Engineer: A leucine near the target's N terminus lies against both helices of the starting design, a 66-residue minibinder. The target is nucleoid-associated protein CL917_10340 from Myxococcia, or possibly one domain of it.

Target: MSSPDLGKMLEQAQRMQERMASLQEELALRRYEATSGGGMASAVVTGQLRVLELRIEPGLIQDGDAAMIQDLAAAAVNAALEKAQQGVQNELAQLQQSMGLPGVPGMGGGGR

Starting binder: MSEEERRREILKRRAMRVLFRLFQTFRRLYRRARRRGLSRDSEEAQFYYQQKMRFYRLYREVKRMD

Predicted starting complex, target first:
């Protein structure tokens, strides 16, 4: 084949750019919530791993245990981030399938 | 140079720019995934790496067109 169709290649590349922008926008809208300490702290994060909300039960604040407040807040945020990372993994699997690309682990020969 | 050659050169430059930006996007996503602790064998890291290489190869192919 002497040369590809530049116009068609540009169109396909631009569609992929639009797909990536749409995916990023979709992930930014997704919310993942987790709690810690039986609900005494909770966090909401996005699929782009931005923290949107951190809630601390007022009774916990009134107790004045700063170390517990800090531990429960971190636990809630980390748990929410773990859920968000799993959500990104699920979106990636769907994107791979729609693109007809292999989801092959270890493509460099070391993927065991 | 003819108007057809000029138009073709413009399309070539635009294609190279879009392809290189896609390469950079997936390279950044790959590096961020690895920095988060995902192994290179994970499905997410592998997908970004494959797309990074795909778009870099396409960029080089277009660059070599005369």

Analyst: That is target Leu6. Plausible as they may be, all the structures and binding effects here are computed, not measured.

Engineer: Binder Leu19, in the first helix, only grazes target Met9 and Ala13. Tell me what Leu19Phe does to predicted affinity.

Analyst: Raises it, so this becomes the parent sequence. Phe19 rests against target Leu6, Met9, Leu10 and Ala13. The binder shifts, bringing its Ala15 onto target Leu6 and drawing its Val62 off target Met9. The larger ring probably fills a hydrophobic patch that leucine hardly reaches.

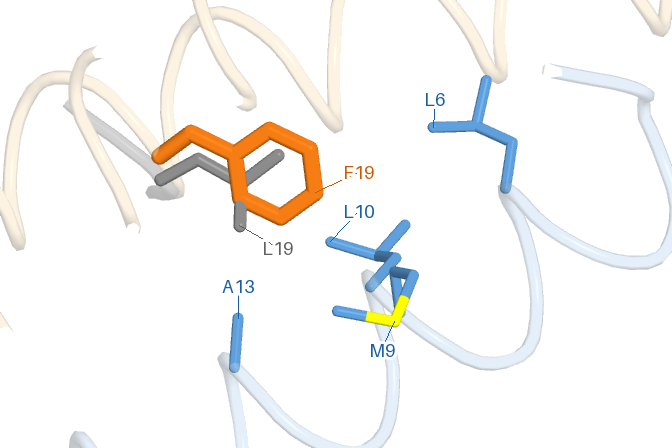
Leu19Phe, with the old side chain gray, the new one orange, and target Leu6, Met9, Leu10 and Ala13 blue. Each close-up shows one of several predicted models, with close polar atoms joined by dashes; a bond that most other predictions lack is treated as absent in the text.

Engineer: In the second helix, Glu44 meets target Val88 and Leu92, while Arg54 brushes target Met9, Gln12 and Leu101. Is the effect of Glu44Ile+Arg54Tyr on affinity positive, negative, or null?

Analyst: Positive, as modelled, and both mutations carry forward. Ile44 covers target Gln85, Val88, Gln89 and Leu92, Tyr54 meets target Pro102, and binder Arg32 gains a hydrogen bond to target Gln24. Replacing a charge beside nonpolar residues plausibly helps, though neither mutation is isolated.

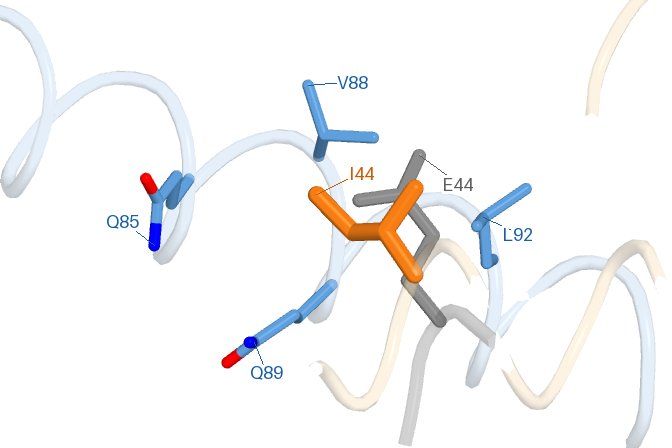
Glu44Ile beside target Gln85, Val88, Gln89 and Leu92.

Engineer: Arg21 skims target Gln17, Leu38 in the binder's loop touches target Leu49 and Gln85, and Phe47 lies on target Leu92 and Gln96. Predict the direction in which Arg21Gln+Leu38Ile+Phe47Leu shifts affinity.

Analyst: Downward; affinity likely drops, and the parent sequence stays. Gln21 hydrogen-bonds to target Gln17 and Ile38 keeps the loop's contacts, but Leu47 loses target Gln96 and binder Ile44 loses target Leu92. Thinner packing along that target helix may outweigh the gains.

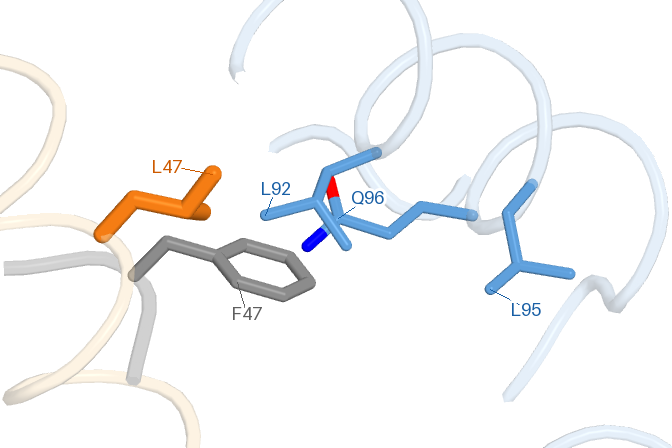
Phe47Leu beside target Leu92, Leu95 and Gln96.

Engineer: Leu22 sits on target Ala13 and Gln17, and Met65, near the binder's end, on target Met1 and Leu6. What does Leu22Ile+Met65Leu do to predicted affinity?

Analyst: Lowers it sharply, so neither is kept. Ile22 has the same partners, while Leu65 only grazes its own. Losing methionine's reach or putting a beta-branched residue in a helix could cost something, but the contacts hardly explain so large a drop.

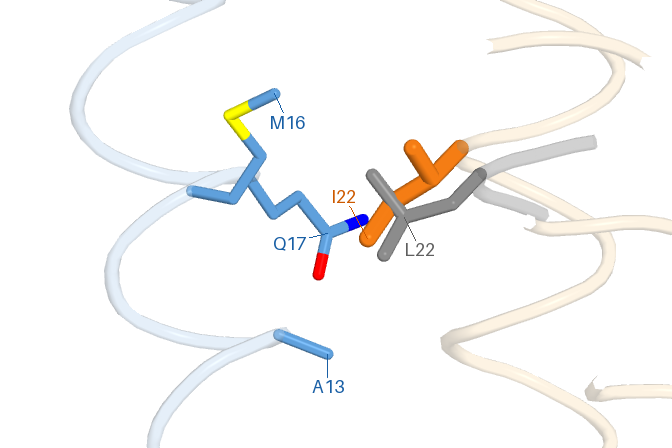
Leu22Ile beside target Ala13, Met16 and Gln17.

Engineer: Leu11, in the first helix, covers target Leu6 and Gly7. Is the effect of Leu11Ser positive, negative, or null?

Analyst: Negative for predicted affinity, so leucine stays. Ser11 scarcely reaches target Leu6. A small polar side chain probably leaves that hydrophobic residue less well buried.

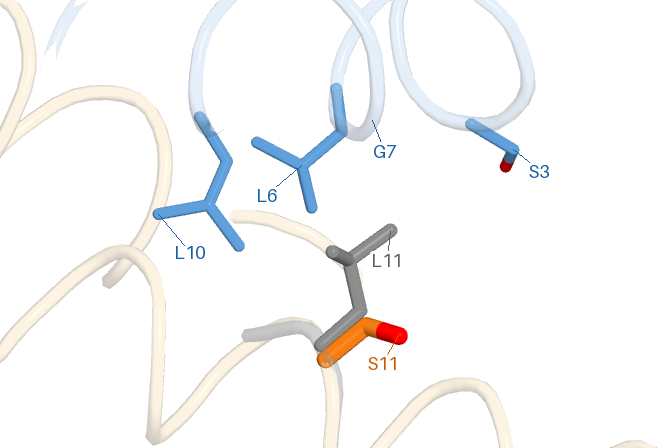
Leu11Ser beside target Ser3, Leu6, Gly7 and Leu10.

Engineer: Arg14 leans on target Leu10, Phe26 on target Met16 and Met20, and Leu38 on target Leu49 and Gln85. Which way does Arg14Val+Phe26Val+Leu38His shift affinity?

Analyst: Steeply downward, by prediction, and the variant is dropped. It cannot be placed reliably on the target, so its contacts are unknown. Shorter helix side chains and a more polar loop may weaken separate patches at once.

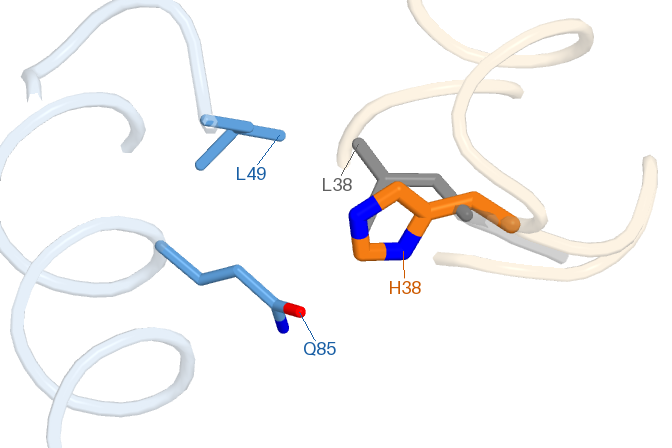
Leu38His beside target Leu49 and Gln85, with the variant overlaid on the parent's pose.

Engineer: Gln51 brushes target Gln96 and Leu101, Phe55 skims target Ala13, Met16 and Leu101, and Arg64 has no stable partner. Tell me what Gln51Tyr+Phe55Tyr+Arg64Ala does to computed affinity.

Analyst: Raises it, and all three join the parent sequence. Tyr51 nestles against target Met16, Gln96, Leu101 and Val104, hydrogen-bonding to that glutamine. Tyr55 settles on target Ala13 and Met16, while Ala64 stays clear. Bridging separate stretches of the target with a ring is a plausible cause, though the credit cannot be divided.

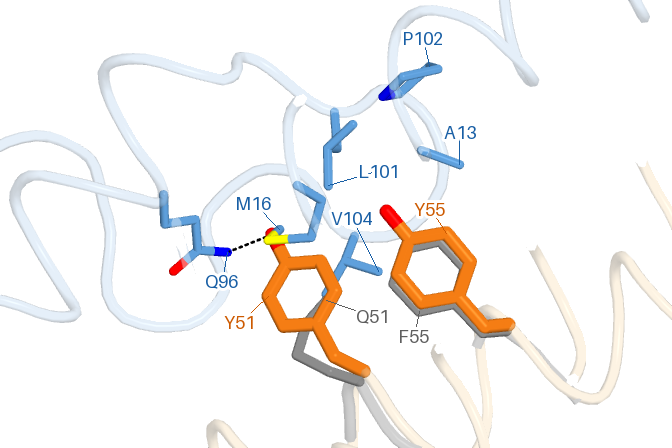
Gln51Tyr+Phe55Tyr beside target Ala13, Met16, Gln96, Leu101 and Val104.

Engineer: Leu58, in the second helix, touches target Met9. Is the effect of Leu58Arg positive, negative, or null?

Analyst: About null, as predicted, and the parent sequence stands. Arg58 still meets target Met9, so its aliphatic stem probably substitutes for leucine.

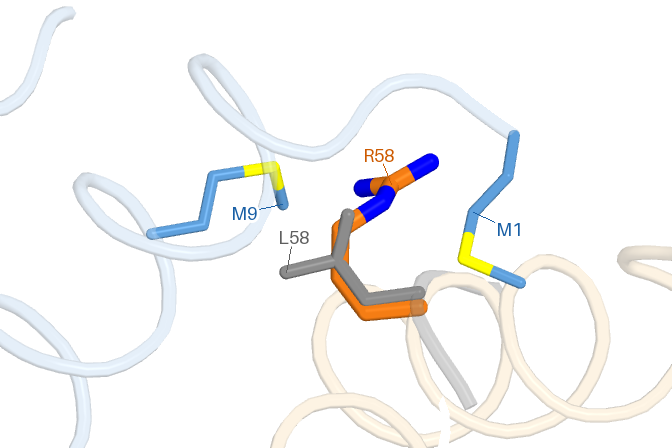
Leu58Arg beside target Met1 and Met9.

Engineer: Gln46 makes no lasting contact, and Tyr54 now lies on target Val104. Predict the direction for Gln46Ile+Tyr54Arg.

Analyst: Neither direction; affinity is likely about unchanged, and neither is adopted. Ile46 grazes target Val104 and Pro105, and Arg54 grazes target Gln12 and Leu101. Restoring arginine at little apparent cost hints that Ile44 matters more in the earlier pair.

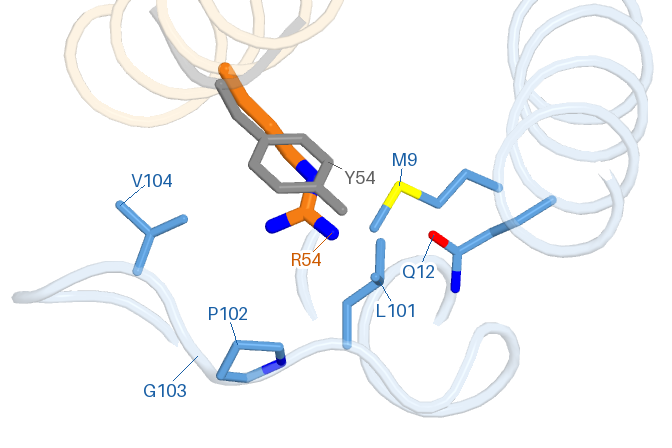
Tyr54Arg beside target Met9, Gln12, Leu101 and Val104.

Engineer: Leu38 touches target Leu49 and Gln85, while Tyr51 spans target Met16, Gln96, Leu101 and Val104. What does Leu38Tyr+Tyr51Trp do to expected affinity?

Analyst: Lowers it, so both are discarded. Tyr38 adds target Val88 and a hydrogen bond to the backbone of target Gly47. Trp51 picks up target Pro102 but loses Val104 and the bond to Gln96. Either bulkier ring may fit its site less well.

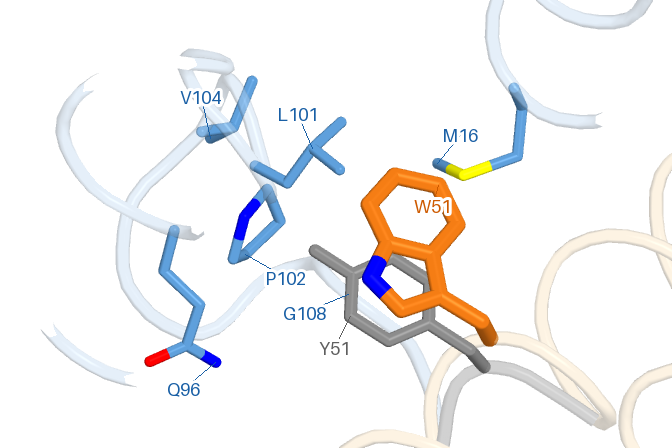
Tyr51Trp beside target Met16, Gln96, Leu101, Pro102 and Val104.

Engineer: Phe26 rests on target Met16 and Met20, Arg32 hydrogen-bonds to target Gln24 and Gln48, and Gln50 skims target Val104 and Met107. Is Phe26Tyr+Arg32Asn+Gln50Asn positive, negative, or null for affinity?

Analyst: Negative in the prediction, leaving the parent sequence in place. Tyr26 loses target Met16, Asn32 has no stable partner, and Asn50 just brushes target Met107. Asparagine is probably too short for arginine's hydrogen bonds, and a hydroxyl may suit position 26 poorly.

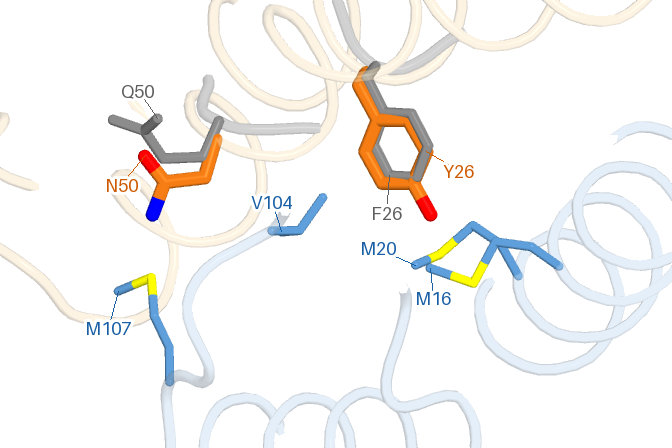
Phe26Tyr+Gln50Asn beside target Met16, Met20, Val104 and Met107.

Engineer: Leu22 touches target Ala13, Met16 and Gln17, Arg32 bonds to target Gln24 and Gln48, and Tyr55 covers target Ala13 and Met16. Which way does Leu22Ala+Arg32Lys+Tyr55Phe move affinity?

Analyst: Neither way; it likely stays similar, and nothing carries forward. Ala22 retains target Gln17, adding a hydrogen bond through its own backbone. Lys32 still bonds to target Gln48, and Phe55 keeps tyrosine's partners. New contacts, including binder Leu29 on target Met20, may offset the losses.

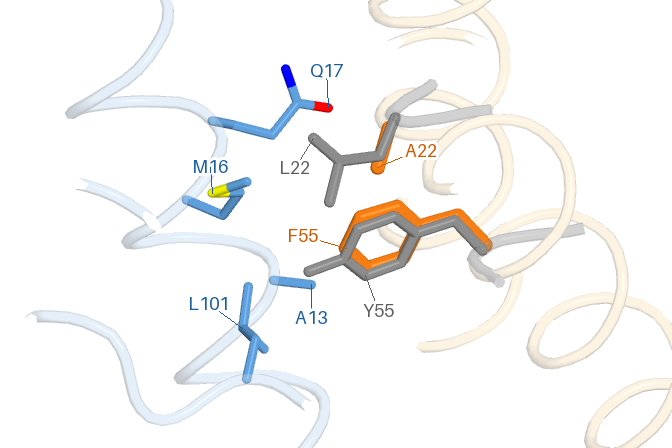
Leu22Ala+Tyr55Phe beside target Ala13, Met16, Gln17 and Leu101.

Engineer: Val18 sits among target Leu10, Ala13, Gln14 and Gln17, while Gln50 grazes target Val104 and Met107. Tell me what Val18Tyr+Gln50Leu does to modelled affinity.

Analyst: Leaves it about unchanged, so the parent sequence holds. Tyr18 keeps valine's partners except target Ala13, and Leu50 only skims target Val104. Position 18 seems open enough to take a ring without profiting from it.

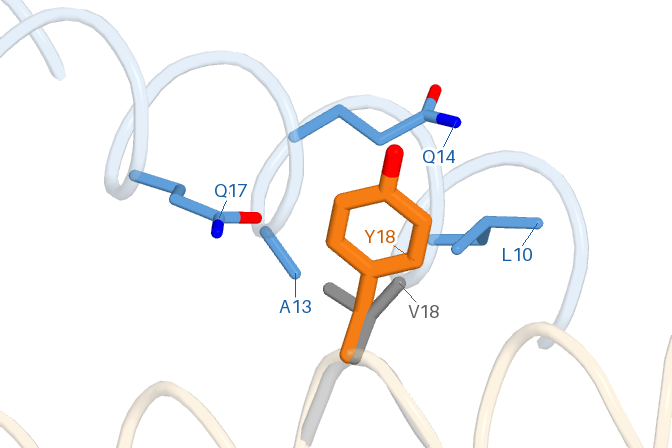
Val18Tyr beside target Leu10, Ala13, Gln14 and Gln17.

Engineer: Leu38 meets target Leu49 and Gln85, and Glu43 meets target Gln89. Is the effect of Leu38Phe+Glu43Ile positive, negative, or null?

Analyst: Negative for computed affinity, and the variant is set aside. Both new side chains keep the same partners, so the contacts do not explain the decline.

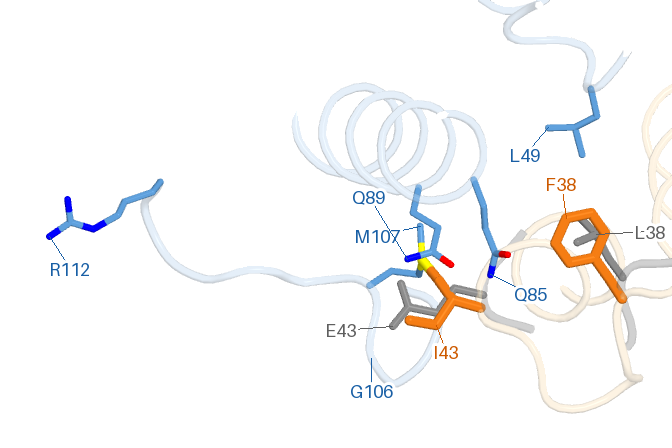
Leu38Phe+Glu43Ile beside target Leu49, Gln85 and Gln89.

Engineer: Leu38 has those same neighbours, Ile44 spans target Gln85, Val88, Gln89 and Leu92, and Met65 touches target Leu6. Predict the direction for Leu38Tyr+Ile44Leu+Met65Ile.

Analyst: Downward; affinity likely drops, so none is kept. Tyr38 again bonds to the backbone of target Gly47, but Leu44 holds only target Leu92, and Ile65 leaves target Leu6. Shape seems to matter beyond hydrophobicity, though any of the three could be responsible.

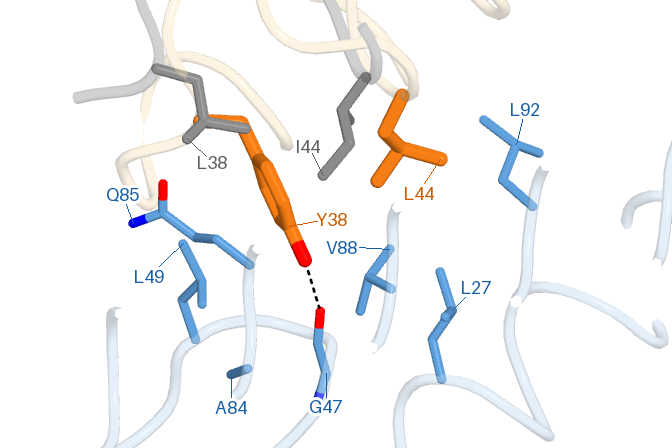
Leu38Tyr+Ile44Leu beside target Gly47, Leu49, Gln85, Val88 and Leu92.

Engineer: Glu43 lies against target Gln89, and Tyr54 against target Val104. What does Glu43Asn+Tyr54Val do to predicted affinity?

Analyst: Leaves it much the same, and the parent sequence remains. Asn43 adds a hydrogen bond to target Gln89, Val54 has no stable contact, and binder Arg32 loses its bond to target Gln48. These changes may be minor or may cancel.

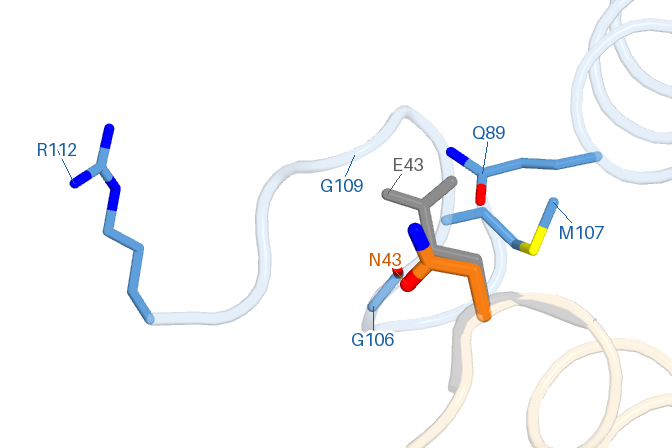
Glu43Asn beside target Gln89, Met107 and Arg112.

Engineer: Arg8 brushes target Ser3, Gln50 skims target Val104 and Met107, and Tyr54 rests on that same valine. Is Arg8Ile+Gln50Glu+Tyr54Phe positive, negative, or null for affinity?

Analyst: Roughly null, as modelled, so it is not adopted. Ile8 hardly reaches target Ser3, Glu50 meets target Pro105 and Met107, and Phe54 meets target Met9 and Val104. The target's glycine-rich tail is probably flexible, which could make extra contacts there worth little.

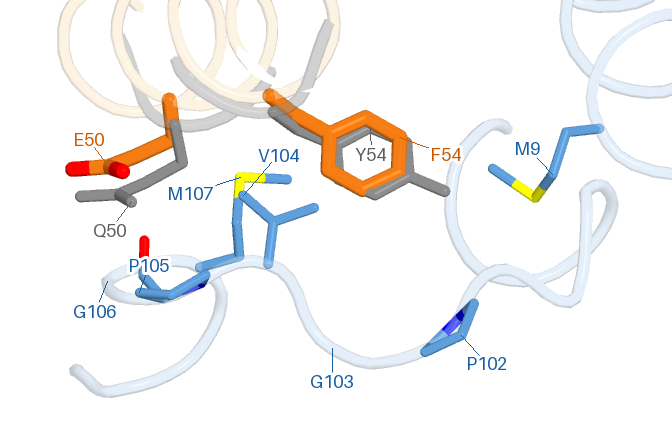
Gln50Glu+Tyr54Phe beside target Met9, Val104, Pro105 and Met107.

Engineer: Which design comes out best overall?

Analyst: The one carrying Leu19Phe+Glu44Ile+Gln51Tyr+Arg54Tyr+Phe55Tyr+Arg64Ala. Its predicted binding is far better than the starting design's, and its interface is modelled with confidence.

Final binder: MSEEERRREILKRRAMRVFFRLFQTFRRLYRRARRRGLSRDSEIAQFYYQYKMYYYRLYREVKAMD

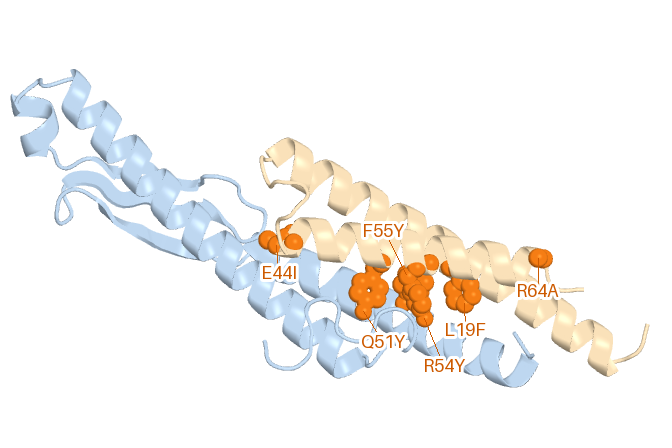
The final complex, with the target pale blue, the binder pale orange and side chains that differ from the start as orange spheres.

Engineer: What does this target want from a binder?

Analyst: The predictions favor hydrophobic cover along the target helix from Leu6 to Met20. The clearest evidence, from single mutations, supports phenylalanine at binder position 19 and leucine over serine at 11. Combined mutations suggest isoleucine at 44, against target Val88 and Leu92, and tyrosine at 51, linking target Met16 with Gln96 and Leu101. They also support keeping binder Phe26 and Met65, an aromatic ring at 55, and a long hydrogen-bond donor at 32.

Binder positions 50, 54 and 58 appear tolerant, with little to gain. The predictions disfavor shrinking binder Leu11 and, less certainly, shrinking Phe47 or enlarging Tyr51. Every variant replacing binder Leu38 fares worse, though always alongside other mutations, so leucine is the safer choice against target Leu49. At the closely packed positions, the predictions favor a matching shape over simply another hydrophobic side chain.